Designing a minibinder against YahA

A phenylalanine on a strand of the bacterial protein YahA marks our site, with side chains from two helices of an 80-residue minibinder gathered around it.

Here is the target: MVAKTILEQLGSGKFIAMTGSKEFIDLGNGLRMNLARNKTSANRLEIILDRETDTYTMKFFRQTFSKKTFEVSKKDIALHEGVYSDMLEEMFTSVTGLYTRL

And here is the starting binder: LLRILKILLRILLFLANELGIDPDDDGDPGESEAASDARVEAEEARPSPAEQRGAHRRMMRSLPILMADYEFMRRNRVGQ

In silico complex, binder last:
């Protein structure tokens, strides 16, 4: 429910077509997606609903697997708390440089 | 053991690709992708028994992490 609501607030099919984001995952309290190439090194975004404030937390990070160490790695790239639903698209574009609208 | 390590690495790389996470060489920041791949392969050509055991240990640690994430992703796709 929350994940589908977030995807709708981002623009659903229009968001996907404009940004190239894919692999949308229901986190129960949020939405995860894989990011297309963008101006940052981030390859994943998680958007989590903070029910106490009725705002979202947007966490942009890079997840990799090292062929050298055989370790999974996760690196935080950007974090934005207190994001209202009508600001999700603007924040996404601000971080990634990818436009969500024509 | 070496054969097992090659199989495990293939499985780990498959899972990473399915998850959409790029295999990162984690080499020198100034190292080119081609040179890093060649150097990694050359270094792995002659691993000692201790290096093989260490690699096996790390792969066995990472395998359940990637498998769990892969299974979670498959079960929880939005609109699937």
């Amino acid at each position: 429910m929350v994940a589908k609501t977030i995807l709708e607030q981002l623009g659903s099919g229009k968001f996907i077509a404009m940004t190239g984001s894919k692999e949308f995952i229901d986190l129960g309290n949020g939405l995860r997606m894989n990011l297309a190439r963008n101006k940052t090194s981030a390859n994943r975004l998680e958007i989590i609903l903070d029910r106490e404030t009725d705002t979202y937390t947007m966490k942009f990070f890079r997840q990799t697997f090292s062929k050298k160490t055989f370790e999974v790695s996760k690196k935080d790239i950007a974090l934005h708390e207190g994001v209202y639903s009508d600001m999700l698209e603007e924040m996404f574009t601000s971080v990634t440089g990818l436009y969500t609208r024509l | 053991l070496l054969r097992i390590l090659k199989i495990l690495l293939r499985i780990l790389l498959f899972l990473a690709n399915e998850l959409g996470i790029d295999p990162d060489d984690d080499g020198d920041p100034g190292e080119s992708e081609a040179a890093s791949d060649a150097r990694v392969e050359a270094e792995e050509a002659r691993p000692s028994p201790a290096e093989q055991r260490g690699a096996h240990r790390r792969m066995m640690r990472s395998l359940p992490i990637l498998m769990a994430d892969y299974e979670f992703m498959r079960r929880n796709r939005v609109g699937q």

That phenylalanine is target F65, met by binder L9, L12, L13 and A16 from helix 1 and L66 from helix 3. Helix 3 also runs past target F70, R32, R44 and I25. All structures and binding effects here are predicted by computer, and none has been measured. We compare each mutant with the baseline, the best design so far, and keep its substitutions only if it becomes the new baseline.

1. We begin with L12F and F72H, and the predicted effect is strongly negative. In the baseline, binder L12 rests against target F65, while binder F72, on helix 3, covers target I25 and L27. The mutant cannot be placed reliably. A bulkier ring at 12 may crowd the site, or polar histidine may cover the hydrophobic patch poorly.

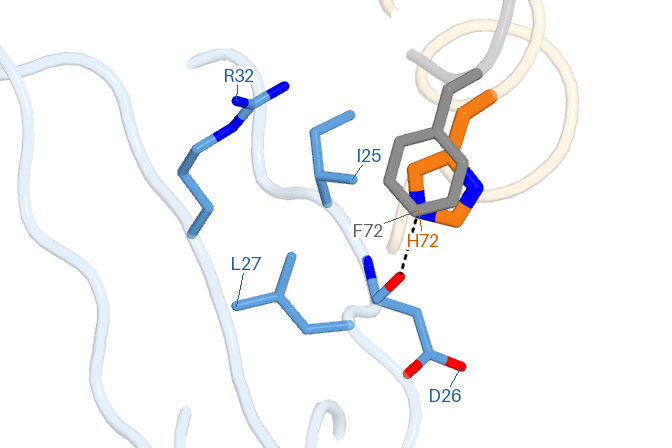
F72H beside target I25, L27 and R32, with the old side chain gray, the new one orange and target residues blue. These views use one predicted model apiece and draw its polar contacts as dashes; the discussion ignores those that don't recur across predictions.

2. M73Y with V78W is predicted to impair binding severely. Binder M73, on helix 3, touches target I25, and binder V78, in the tail, lies along target F24, I25 and D26, pairing backbones with F24. No dependable binding geometry emerges, perhaps because one or both large rings fail to fit.

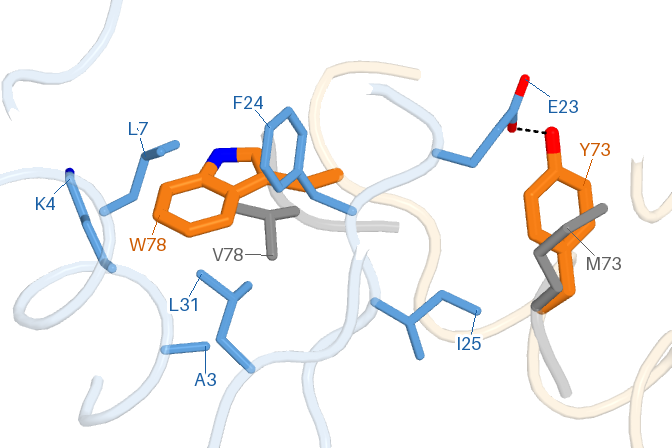
V78W and M73Y among target A3, L7, E23, F24 and I25.

3. With D37E and N76E, the modelled interface deteriorates sharply. Binder D37, on helix 2, has no stable target contact, whereas binder N76 ends helix 3 with a backbone hydrogen bond to target D26. Glutamate could in principle make that bond too, and the mutant's placement is uncertain, so the contacts leave this loss unexplained.

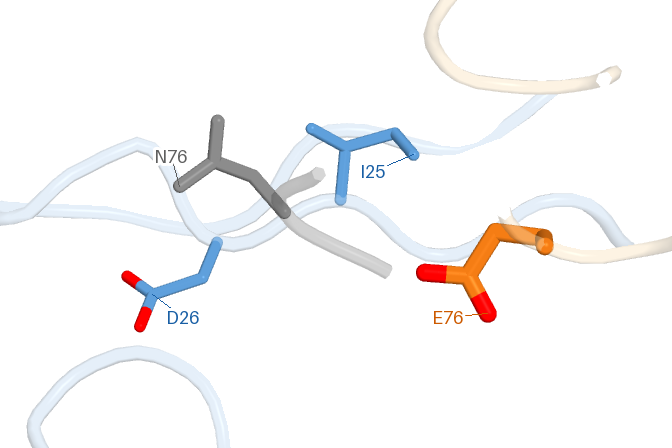
N76E near target I25 and D26, with the mutant overlaid on the baseline pose.

4. D69W plus M73N gives a far poorer predicted binder. Binder D69, on helix 3, forms salt bridges with target R32 and R44, which tryptophan cannot do. Asparagine at 73 offers less hydrophobic surface to target I25. Either could matter, though we have no trustworthy structure to inspect.

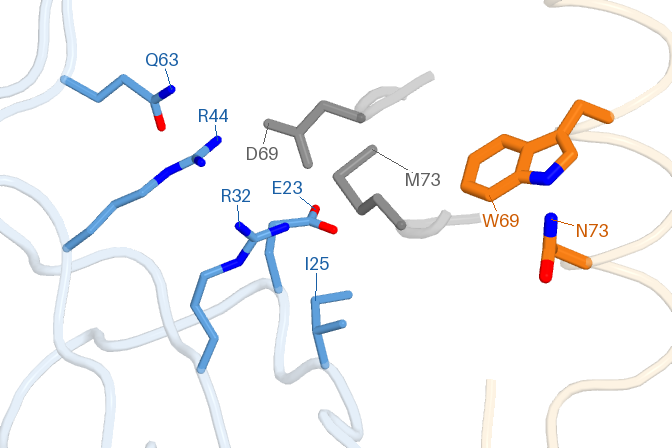
D69W and M73N laid onto the baseline pose, near target I25, R32 and R44.

5. L19N and D24E leave predicted binding about the same. At the end of helix 1, binder residue 19 keeps its backbone bond to target R44 but loses the one to N34. On the binder's short strand, E24 now touches target S66, both E24 and D22 pair backbones with target F65, and D22 forms a salt bridge with target R62. Binder R58 leaves target E71, so gains and losses may cancel.

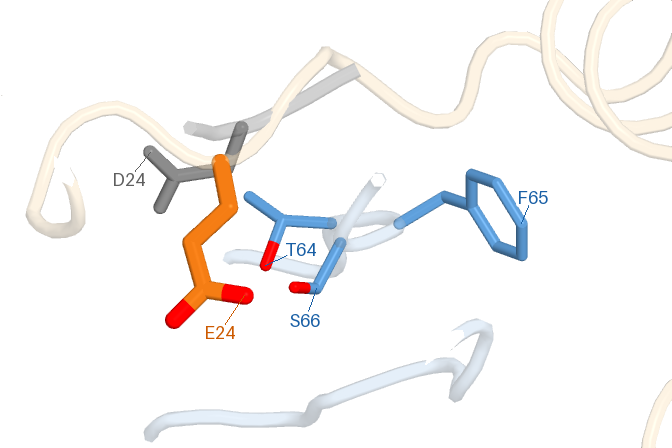
D24E alongside target T64, F65 and S66.

6. The pair A55V and M59K is computed to be highly unfavorable. Both original helix 3 residues press on target F70, and the mutant has no well-defined placement. A charge beside that ring is a plausible cost, but we cannot separate it from the effect of valine.

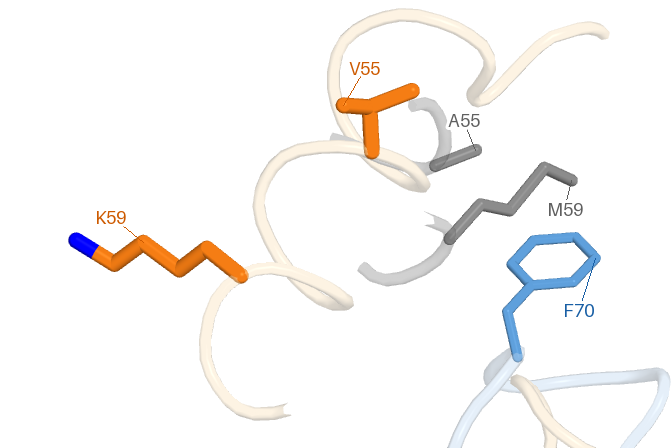
A55V and M59K around target F70, superimposed on the baseline pose.

7. For L19F with P23D, the predicted effect is steeply negative. Binder L19 bonds through its backbone to target N34 and R44, and binder P23, on the strand, only grazes target F65 and K67. The mutant's docking is uncertain, and these contacts offer no clear cause.

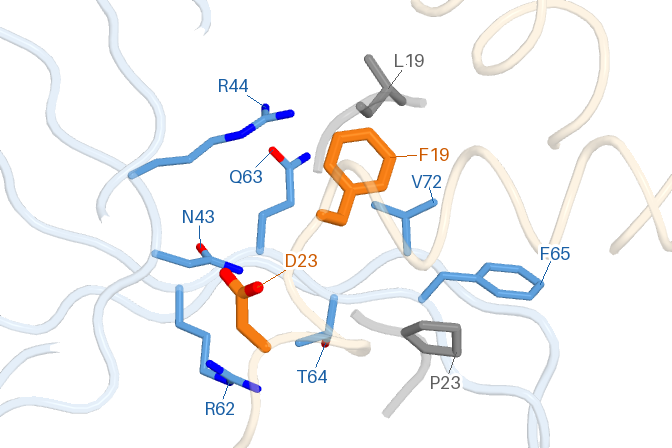
L19F and P23D on the baseline pose, with target R44, R62, Q63 and F65.

8. R58H and D69L, both on helix 3, are predicted to impair binding greatly. Binder R58 hydrogen-bonds to the backbone of target T69 and leans on E71, a reach histidine may lack. Leucine at 69 removes the charge facing target R32 and R44. Without a reliable complex, both explanations remain inferences.

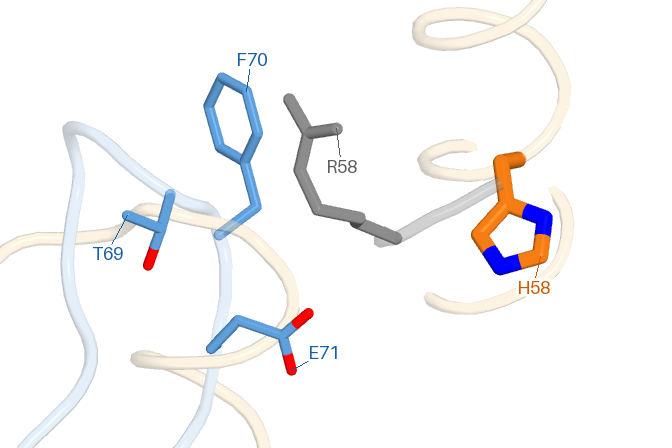
R58H set onto the baseline pose beside target T69, F70 and E71.

9. M59V alone makes a poorer predicted binder, with no settled position on the target. Binder M59 lies against target F70. Valine is shorter and less suited to a helix, so together with the earlier lysine it suggests that this position prefers a long, uncharged side chain.

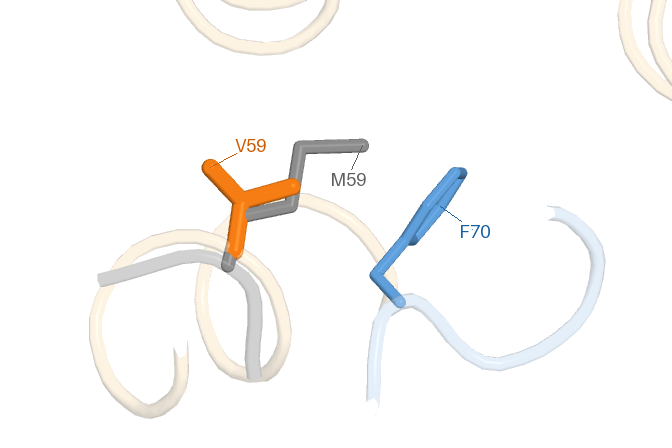
M59V next to target F70.

10. With D24I, the modelled interface improves greatly. Where aspartate only brushes target F65 and K67, binder I24 pairs backbones with both and rests on target T64. Binder D22 gains a salt bridge to target R62 and a backbone bond to Q63. Beta-branched isoleucine probably steadies the strand pairing, which with the earlier glutamate stops short of target K67. This becomes the baseline.

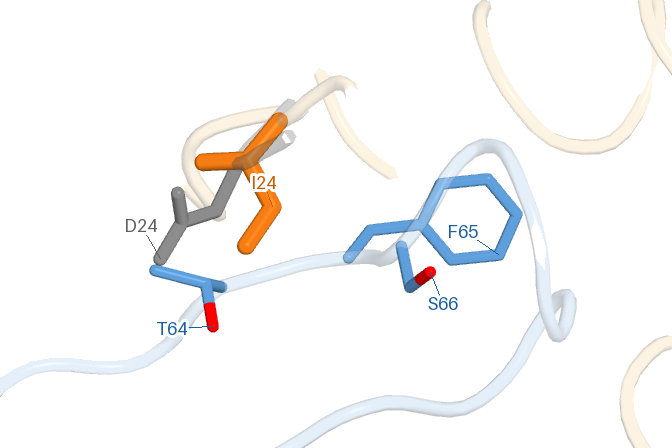
D24I facing target T64, F65 and S66.

11. P23I with V78I is computed to be favorable. Binder I23 touches target K67, as proline does in the baseline, and neighboring I24 adds contact with target S66. In the tail, I78 keeps valine's contacts and also reaches target A3. A more regular strand, fuller tail packing or both may be responsible, and we carry both substitutions forward.

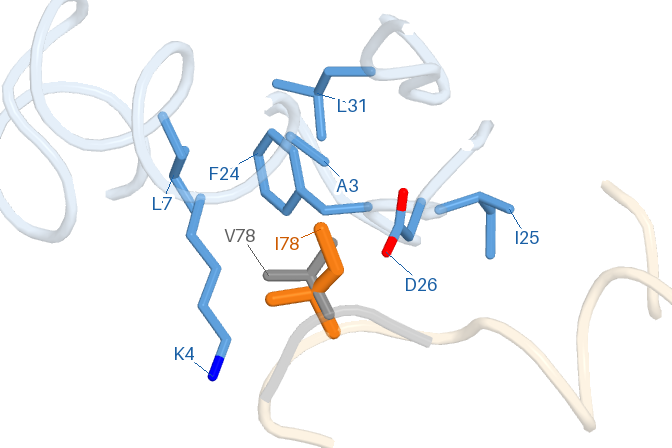
V78I among target A3, L7, F24, I25 and D26.

12. Next come the loop substitutions G20S and D26L, whose predicted effect is negative. Binder S20, like glycine, hardly meets target N34 and N43. Binder residue 26 still hydrogen-bonds to target S66, though leucine can use only its backbone. Binder L19 loses its bond to target N34, possibly because the adjacent turn needs glycine's flexibility.

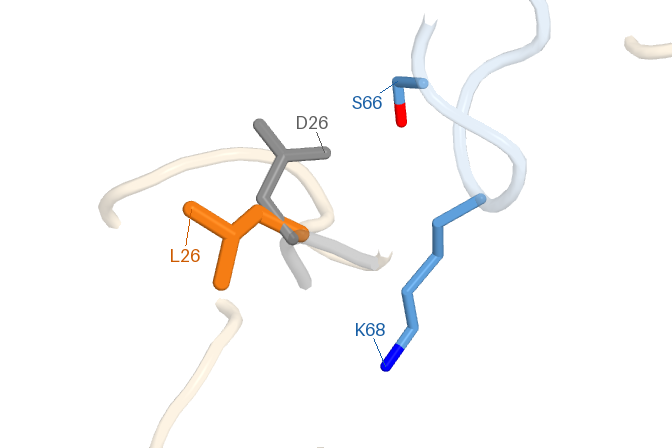
Binder substitution D26L near target S66 and K68.

13. L19W and R77Y yield a much poorer predicted binder. Binder W19 keeps its backbone bonds and adds contact with target E23. In the tail, Y77 touches target E23 and I25 but cannot keep arginine's salt bridge to E23, and binder I78 slips off target I25. The added packing may be a poor exchange for that charge pair.

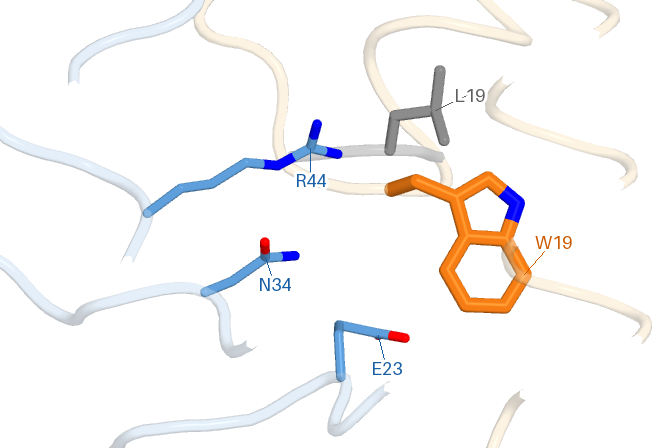
L19W with target E23, N34 and R44.

14. Under D22H and D25Q, the modelled interface deteriorates. Binder H22 preserves the strand pairing but trades the salt bridge with target R62 for simple contact with R62 and T64. Binder Q25, in the following loop, settles against target K67. The missing charge pair seems the likelier cost.

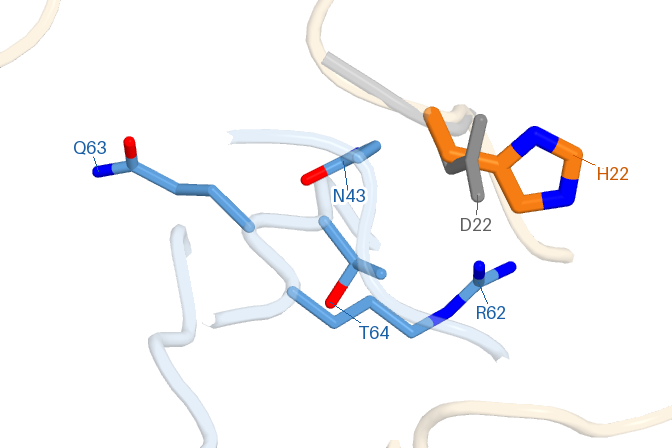
D22H beside target R62, Q63 and T64.

15. A55F is computed to be roughly neutral. Alanine and phenylalanine at this helix 3 position both contact target F70, and no new partner appears. There seems to be room for a ring, but little reward for it.

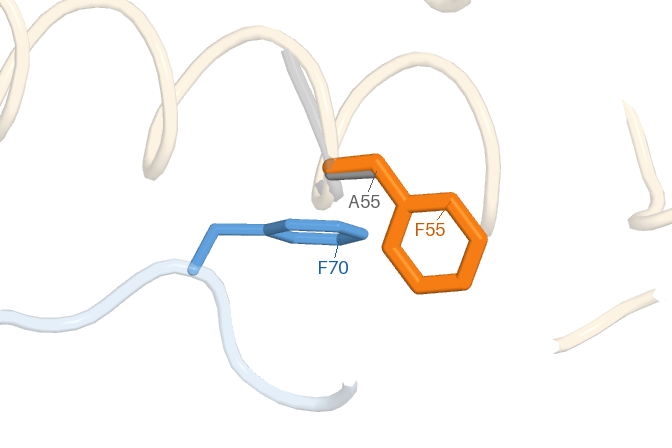
A55F next to target F70.

16. I23F together with S62K is predicted to impair binding heavily. Binder F23 touches target F65 as well as K67. On helix 3, K62 gains a salt bridge to target E71 but gives up serine's hydrogen bond to the target F70 backbone. Binder L12 shifts from target F65 to F70, and the bonds from binder L19 to target N34 and binder R58 to target T69 disappear. The larger residues may push the interface out of register.

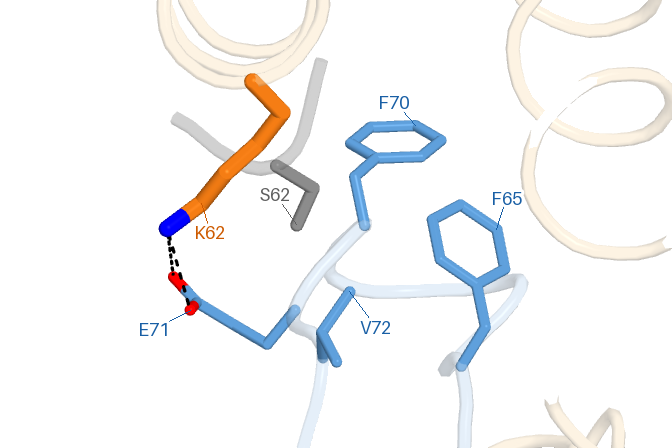
S62K amid target F65, F70, E71 and V72.

17. D69Y has a strongly negative predicted effect. Tyrosine cannot replace the salt bridges to target R32 and R44, and no reliable complex results. This substitution stands alone and agrees with the tryptophan and leucine mutants, suggesting that a small acidic residue matters here.

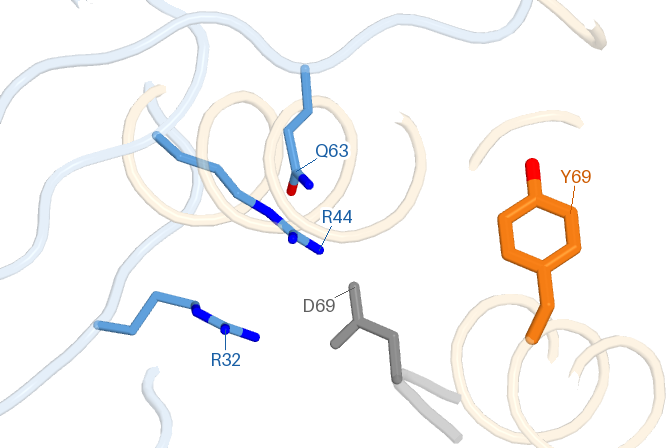
D69Y overlaid on the baseline pose, near target R32, R44 and Q63.

18. L19I with D22E is predicted to improve binding. Binder I19 retains the backbone bonds to target N34 and R44, and binder E22 keeps both the strand pairing and the salt bridge to target R62. Further away, binder S62 adds a bond to the target V72 backbone and binder M73 reaches target E23, while binder I21 leaves target F65. A subtle reseating may explain the gain, and the pair joins the baseline.

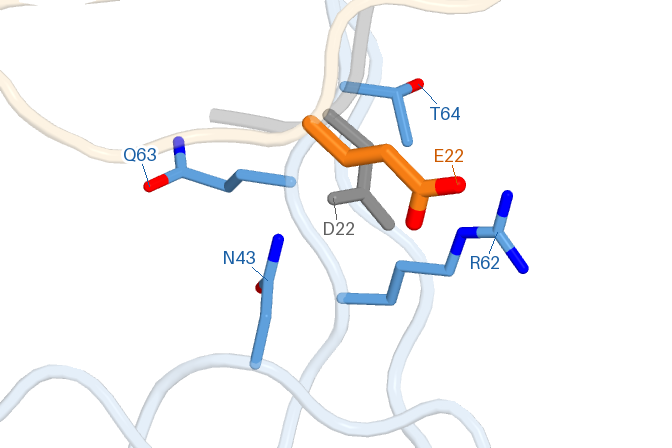
D22E alongside target R62, Q63 and T64.

19. G20L and N76F are computed to be very unfavorable. Binder G20 scarcely contacts target N34, while binder N76 lies against target D26 and bonds to its backbone. The mutant cannot be positioned with confidence. Leucine may strain the turn at 20, or a ring may sit poorly beside the target's aspartate.

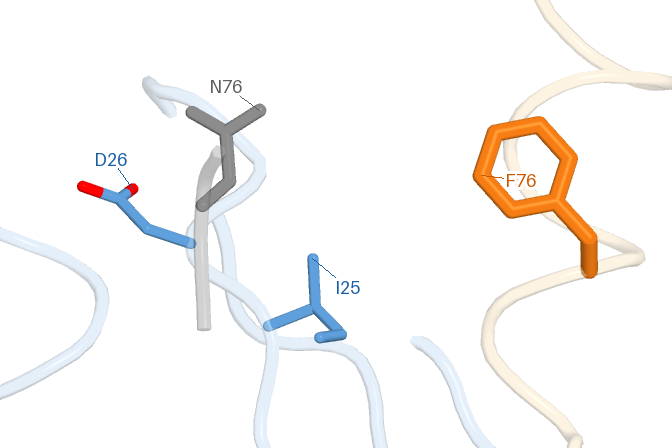
N76F placed on the baseline pose, by target I25 and D26.

The best design overall is mutant 18, a far better predicted binder than the start, carrying L19I, D22E, P23I, D24I and V78I.

Its sequence is: LLRILKILLRILLFLANEIGIEIIDDGDPGESEAASDARVEAEEARPSPAEQRGAHRRMMRSLPILMADYEFMRRNRIGQ

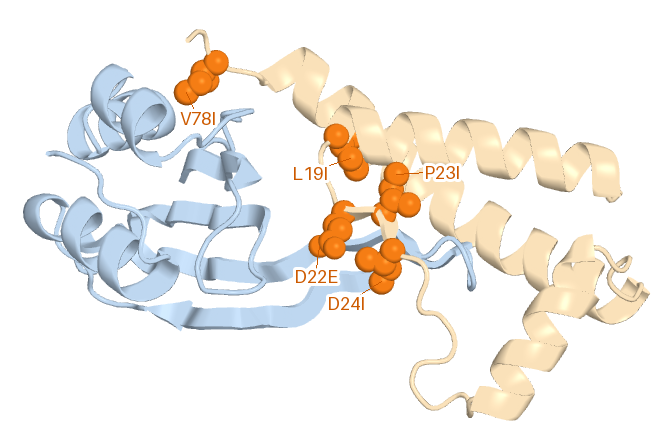
The whole final complex, with the target pale blue, the binder pale orange and side chains that differ from the start as orange spheres.

So what does this target want? The predictions favor a binder strand paired with target Q63, F65 and K67. Isoleucine at binder position 24 is the clearest single gain, and the best design sets it beside isoleucine at 23 and an acid at 22 facing target R62. Target F65 and F70 take hydrophobic cover from both flanking helices, including binder M59, while target R32 and R44 call for aspartate at binder position 69.

Less certainly, because the evidence comes from paired substitutions, the predictions favor binder G20 in the turn, a small hydrogen-bond donor at 62, hydrophobic F72 and M73 over target I25, and binder N76, R77 and an aliphatic residue at 78 along target E23 to D26. They argue against trading salt bridges for aromatic packing, shortening the side chain at 59, and adding bulk at 20 or 62.